User: The target is a MoaF-like domain-containing protein from Flammeovirgaceae.

Target sequence: MNKKDLAGKTLVYAYDNGESYQLDFEEKLVKWTCIAGSAKGYSGTEIYDFAEVAPDILFVSWLEKSREVVSAVFNLNTMKVFCSYVYEMEKHQWEGKIISFSGR

Starting nanobody, numbered sequentially: QVQLVESGGGLVQPGGSLRLSCAASGFTFSKYDMAWFRQAPGKEREGVSWLRSSDGYATYVDSVKDRFTISRHNANNTVYLQMNMLKPEDTAIYYCAAARSLLPKRLQSYIEYWGQGTQVTVSS

Computed backbone of the complex, before any changes:
Amino acid sequence: MNKKDLAGKTLVYAYDNGESYQLDFEEKLVKWTCIAGSAKGYSGTEIYDFAEVAPDILFVSWLEKSREVVSAVFNLNTMKVFCSYVYEMEKHQWEGKIISFSGR
Amino acid sequence: QVQLVESGGGLVQPGGSLRLSCAASGFTFSKYDMAWFRQAPGKEREGVSWLRSSDGYATYVDSVKDRFTISRHNANNTVYLQMNMLKPEDTAIYYCAAARSLLPKRLQSYIEYWGQGTQVTVSS
């Protein structure tokens, strides 16, 4: 799987901290939307990097205009997500569940 | 000591405008991120806008994007929220908030100082 294969797909997931997100992939851009939690109602569109690091294990990362850095691993075999979030001098590691991964 | 005092709230018709002000005292204003939150009846307090002190980067919740503008005047220790094209769903108590370090878009739990709030009512 490459970025062309990812284009048109939507990924929905929820972290154990109560925040939930939707990612809408294009070939070069990803739109993220916070659909639950403290950042609910915020969205953005970012240039992203992608690699399928093992069968059905997706590594996705991007830098937001706010200078937030997001790196996430989506394991479609276990339906789990793991995220490293960096902003300024703060790093948080969150984990959660993949709710859906679907094409259009 | 520390005070955040909001003003400029009131009753306005849909499509109208209001400018909220928040006068700050008792801390080094230029070193604090400033934010606006709001709480509608029966709902939890939500973030509206955030303004980073270091470079002036601003963010807005999607529902107010292109209608609201946050700004600050460090010489007057004042942060503003210009609210245009107001809608009934913008009806809420609006709170000024300050913290030395905010995660963008987030986090009532990191707010060091809160204002008392000012009521904005948008009714037809």

Advisor: Every structure and outcome here is a computer prediction, not a measurement.

User: What does the first step, S101P/K105R in the nanobody's CDR3, do?

Advisor: The variant is expected to be a much weaker binder, so the start remains the working design. S101 has no stable contact, but K105 lies against the target's W32 and Y42 and forms salt bridges with E64 and E68. The variant cannot be placed reliably. Arginine keeps the charge but may fit poorly, or proline may distort the loop.

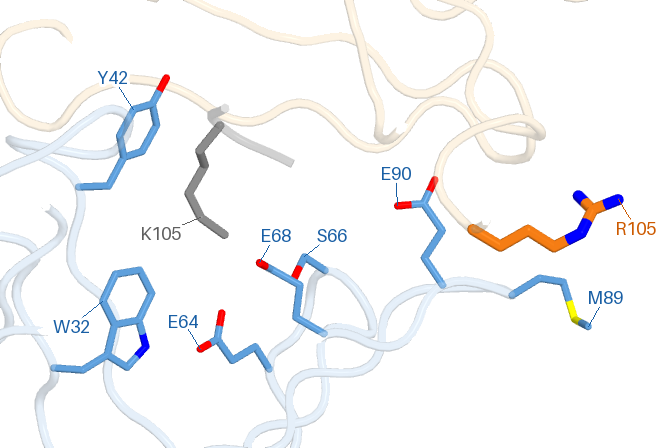
K105R overlaid on the earlier pose near the target's E64 and E68, with the old side chain gray, the new one orange and target residues blue. Dashes in these pictures mark polar contacts in a single prediction; the text follows the consensus of the predictions, so the two can differ.

User: What about Y57F/S101Y?

Advisor: This is a better predicted binder and becomes the working design. In CDR2, F57 rests on the target's K65 and S66 as tyrosine did, so the hydroxyl seems dispensable. Unlike serine, Y101 reaches the target's Y87, E88 and E90 and hydrogen-bonds to the Y87 backbone. The binder's Y110 also gains a hydrogen bond to E90. The added contacts may explain the gain, though neither change is tested alone.

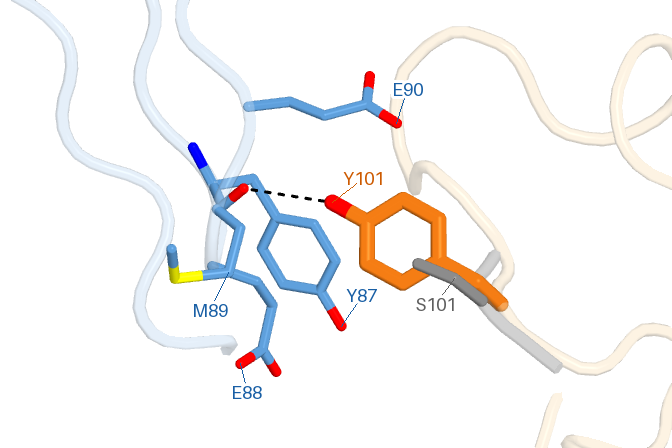
S101Y beside the target's Y87, E88 and E90.

User: And P104M/K105I, in CDR3?

Advisor: A much weaker binder is expected, and both changes are dropped. M104 meets the target's Y85 instead of E68 and Y87. K105 lies among the target's Y21, W32 and Y85 while pairing with E64 and E68, whereas I105 holds no lasting contact. Lysine's long hydrocarbon stem and charged tip seem suited to this mix of rings and acids.

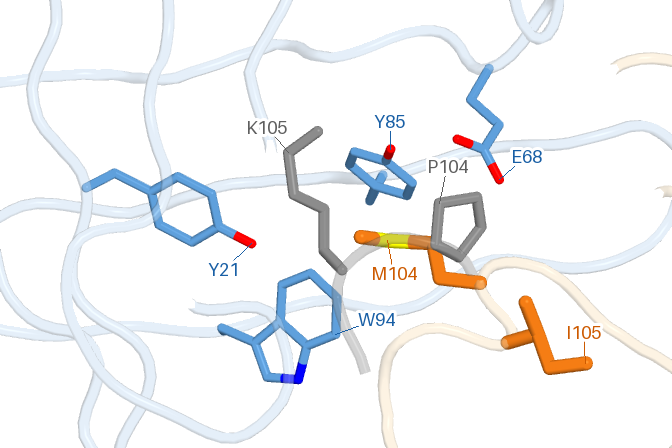
P104M/K105I near the target's Y21, E68 and Y85, with the old binder overlaid on the new pose.

User: How does Y101F/K105D fare?

Advisor: It is a far poorer predicted binder and is set aside. No dependable pose emerges, so the new contacts are unknown. F101 lacks tyrosine's hydroxyl, and D105 would bring a negative charge toward the target's E64 and E68, where repulsion is plausible.

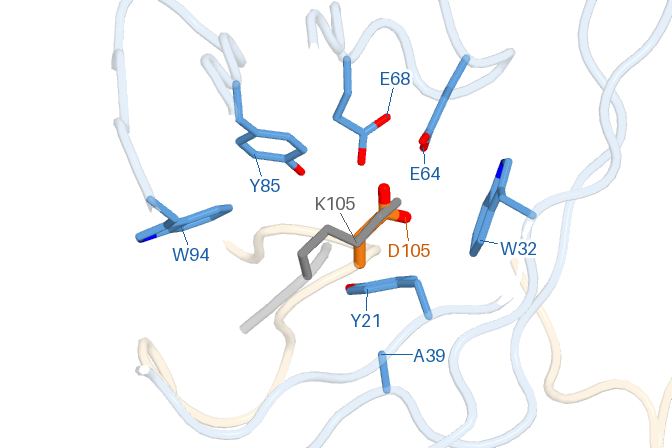
K105D with the target's W32, E64 and E68.

User: What happens with Y101S/K105L?

Advisor: The pair is expected to make a much weaker binder, so the working design stands. S101 gives up tyrosine's contacts with the target's Y87, E88 and E90. L105 keeps a backbone hydrogen bond to the target's S38 and touches Y42, but cannot form salt bridges. Both losses could contribute.

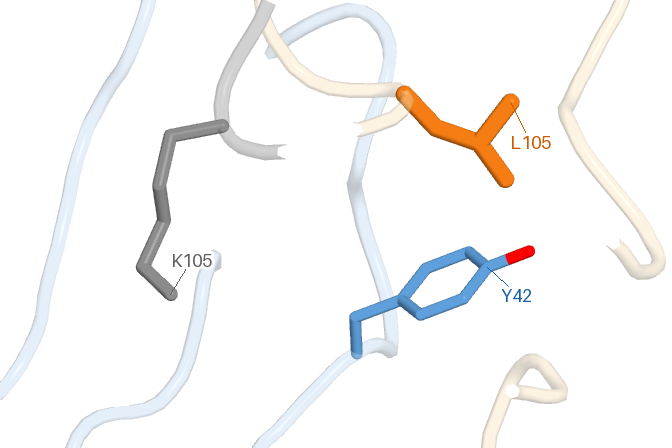
K105L near the target's Y42, with the old binder overlaid on the new pose.

User: And Y101H/L107I?

Advisor: These give a better predicted binder, which becomes the working design. H101 trades tyrosine's broad contact for a hydrogen bond to the target's E90, a natural partner for histidine. Position 107, also in CDR3, shifts from the target's Y42 to A39 and gains a backbone hydrogen bond to S38. The binder's W50 now meets the target's Y42 and S66, and K105's backbone bonds to Y85, while D62 in the framework loses some contact. The benefit may come from this wider resettling.

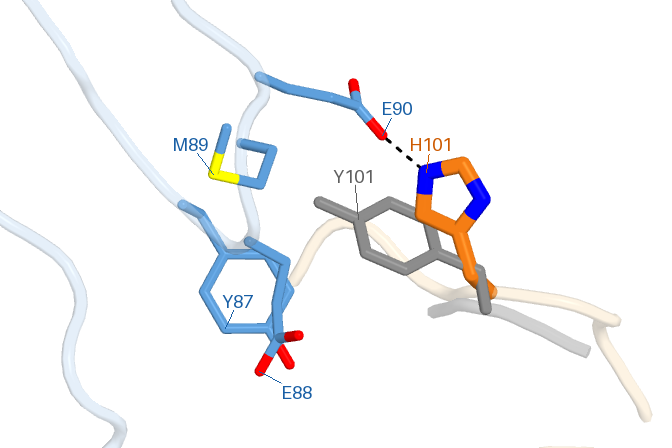
Y101H beside the target's Y87, E88 and E90.

User: What comes of L102I/Y110E, in CDR3?

Advisor: The result is a poorer predicted binder, and it is not kept. Either side chain at 102 only grazes the target's Y87. Y110 brushes the target's E90 and H92, while E110 makes no stable contact, perhaps because E90 repels it. The binder's W50 also loses its contacts, and R52 loses a salt bridge to the target's E88.

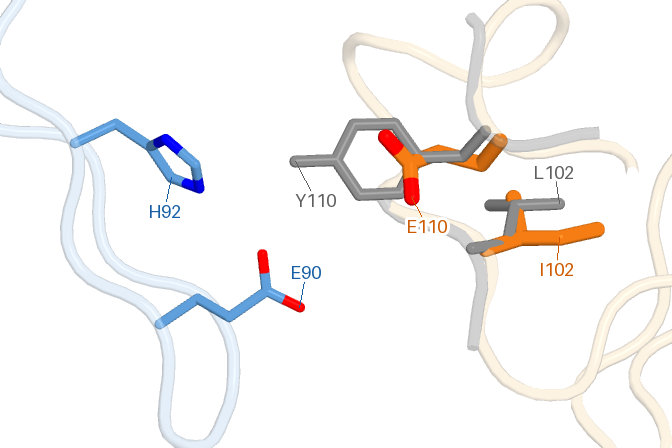
L102I/Y110E near the target's E90 and H92.

User: What about P104F/K105F?

Advisor: That is expected to be a far weaker binder, leaving the working design in place. F104 makes a backbone hydrogen bond to the target's E68 but loses proline's fit against Y87. F105 touches the target's W32 and Y42 but forfeits the salt bridges to E64 and E68. Aromatic contact apparently cannot make up for these losses.

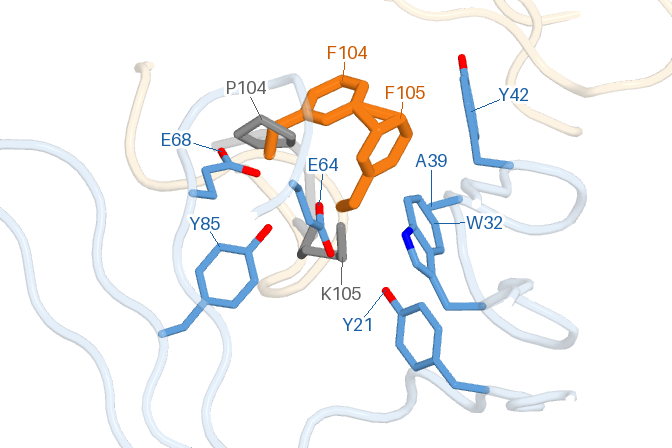
P104F/K105F with the target's W32, Y42, E64 and E68.

User: How about W50L/D55Q, in CDR2?

Advisor: It is a much poorer predicted binder and is discarded. In the working design, W50 spans the target's Y42 and S66, and D55 forms a salt bridge with R67. Leucine offers less surface and glutamine no charge, but the variant's placement is too uncertain to show which matters.

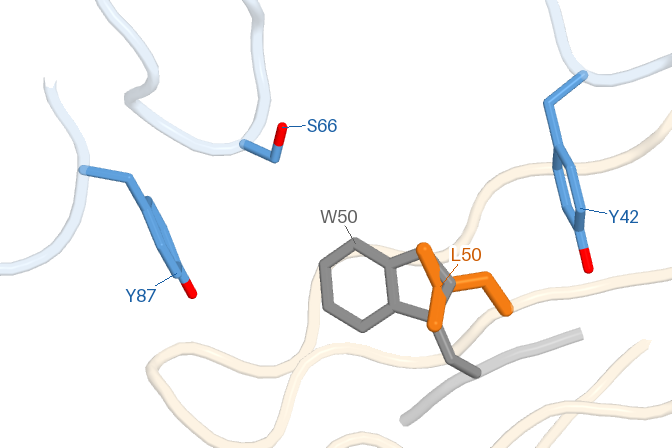
W50L near the target's Y42, S66 and Y87.

User: And W50M/H101Y?

Advisor: Expect a much weaker binder, so neither change carries forward. M50 makes no lasting contact, and the binder's S49 and T59 lose hold of the target's Y42. Y101 regains its earlier contacts with the target's Y87, E88 and E90. Since tyrosine served there before, losing tryptophan's broad ring is the likelier cause, though this step does not isolate it.

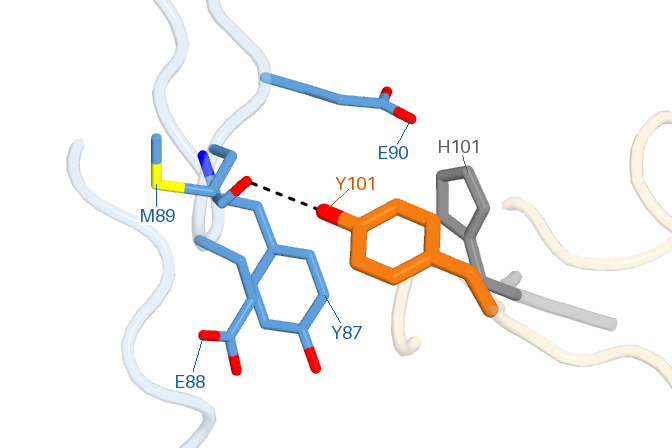
H101Y beside the target's Y87, E88 and E90.

User: What does R106Y/Y110F do in CDR3?

Advisor: It makes a poorer predicted binder, and the working design stays. R106 lies along the target's N17, E19 and W94, with a salt bridge to E19. Y106 hydrogen-bonds to N17 and W94 and touches H92, but cannot replace that charge pairing. F110 loses tyrosine's light contacts, and the binder's H101 loses its bond to the target's E90, so the cost may be shared.

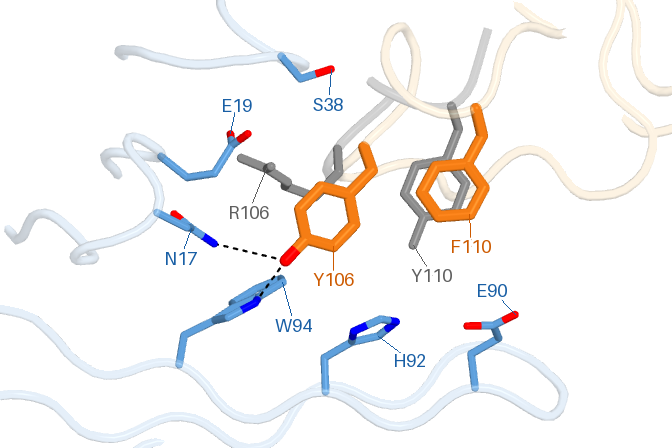
R106Y/Y110F with the target's N17, E19, H92 and W94.

User: What about Q108R/S109E, in the same loop?

Advisor: This variant is expected to be a stronger binder and takes over as the working design. R108 rests against the target's S38 and keeps glutamine's backbone hydrogen bond to it. E109, like serine, only skims S38. The binder's H101 even loses its bond to the target's E90, so the contacts do not explain the gain.

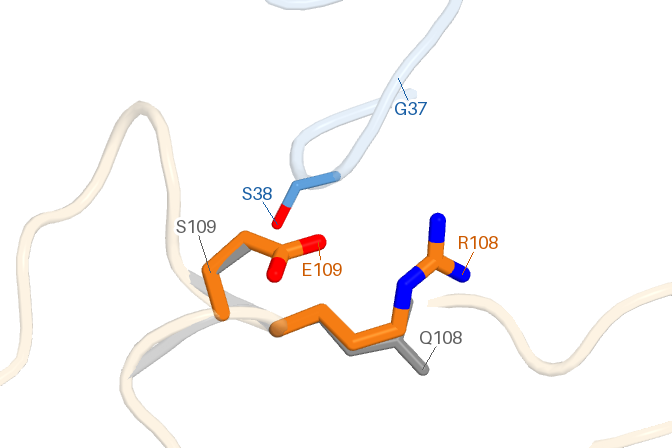
Q108R/S109E beside the target's G37 and S38.

User: And F57Y/K105F?

Advisor: A far poorer predicted binder results, and it is not adopted. Y57 meets the target's K65 and S66 just as F57 does. F105 settles against the target's W32, A39 and Y42, abandoning lysine's salt bridges and its contacts with Y21, Y85 and W94. The binder's W50 disengages too. With position 57's contacts unchanged, losing the lysine is the more probable cause.

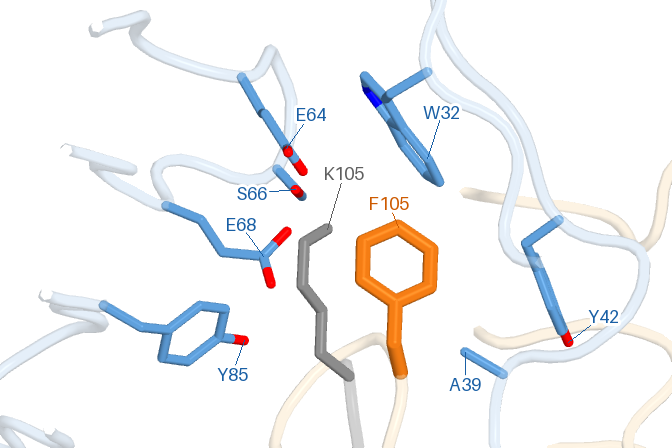
K105F with the target's W32, Y42, E64 and E68.

User: How does R52S/P104Y turn out?

Advisor: It is expected to be a much weaker binder, so the working design holds. R52, in CDR2, hydrogen-bonds to the target's Y87 and the S66 backbone, despite the like charge of R67 nearby. Serine is probably too short for that, and tyrosine may crowd proline's place against the target's E68 and Y87. Without a trustworthy pose, both ideas remain guesses.

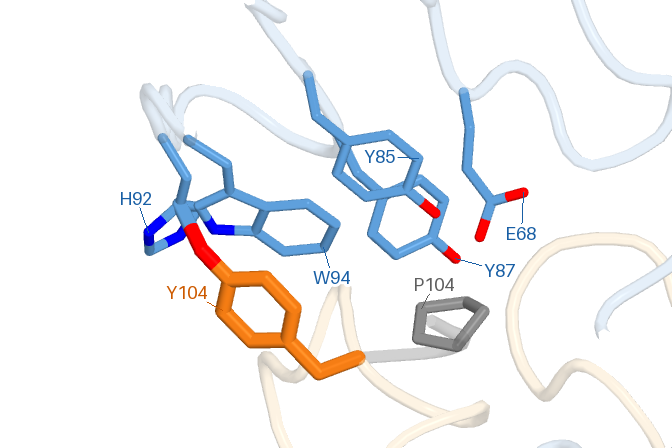
P104Y near the target's E68, Y85 and Y87.

User: What about S54N/F57L, in CDR2?

Advisor: The prediction is a poorer binder, and both changes are left behind. N54, like serine, hardly reaches the target's R67 and E88. L57 keeps the target's S66 but loses K65, suggesting that a ring covers this patch better. The binder's W50 also slips off S66, though H101 regains its bond to the target's E90.

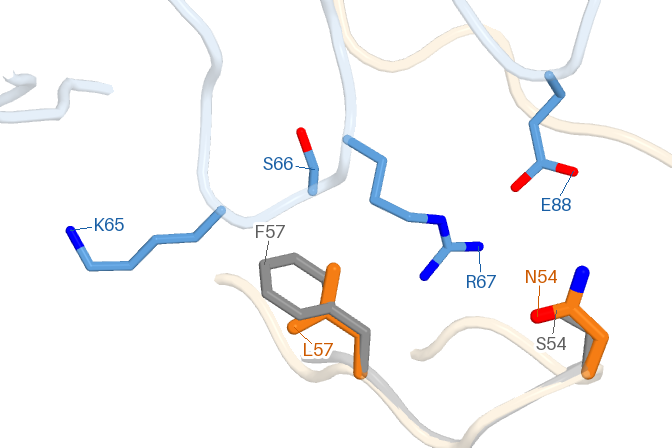
S54N/F57L beside the target's K65, S66, R67 and E88.

User: And L102F/P104Y?

Advisor: This is a much poorer predicted binder and is not retained. F102 makes only glancing contact with the target's E90. Y104 lies against the target's W32, S66 and E68 but leaves Y87, while neighboring K105 loses its salt bridge to E68 and its backbone bond to Y85. Compact, rigid proline may help hold the lysine in position.

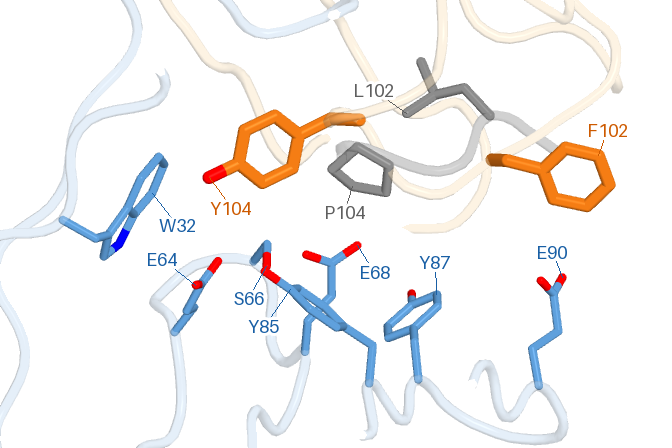
L102F/P104Y with the target's W32, S66, E68 and Y87.

User: Which design comes out best?

Advisor: The one carrying Y57F/S101H/L107I/Q108R/S109E. It is expected to be a much stronger binder than the start, and its interface is modelled with confidence.

Final sequence: QVQLVESGGGLVQPGGSLRLSCAASGFTFSKYDMAWFRQAPGKEREGVSWLRSSDGFATYVDSVKDRFTISRHNANNTVYLQMNMLKPEDTAIYYCAAARHLLPKRIREYIEYWGQGTQVTVSS

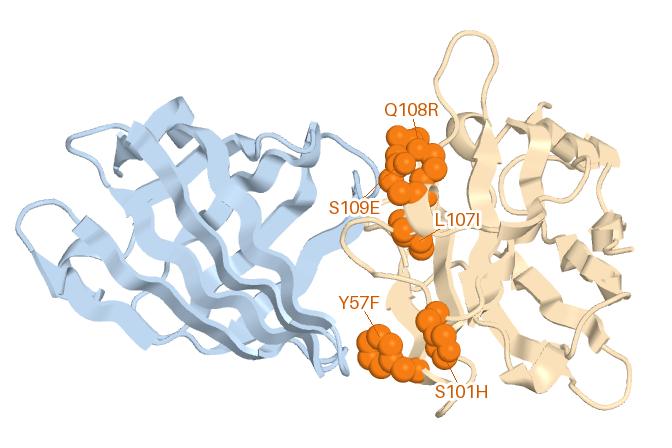
The final complex, with the target pale blue, the binder pale orange and side chains that differ from the start as orange spheres.

User: What does this target want from a binder?

Advisor: The predictions favor a CDR3 that matches both its aromatic and acidic residues. K105 lies among the target's Y21, Y85 and W94 and pairs with E64 and E68, while R106 pairs with E19. Hydrophobic L103 and compact P104 cover the target's Y87, and I107 and R108 make backbone hydrogen bonds to S38. Histidine or tyrosine suits 101, and E109 is favored alongside R108 for unclear reasons.

In CDR2, they favor tryptophan at 50 against the target's Y42 and S66, an aromatic ring at 57 over K65, arginine at 52 for hydrogen bonding, and an acid at 55 facing R67. Framework residues S49, V61 and D62 hold the target's G41 to S43 stretch.

Since changes come in pairs, individual roles are inferred. Still, the predictions argue most strongly against replacing K105, even with arginine, putting bulky side chains at 104, or shrinking W50.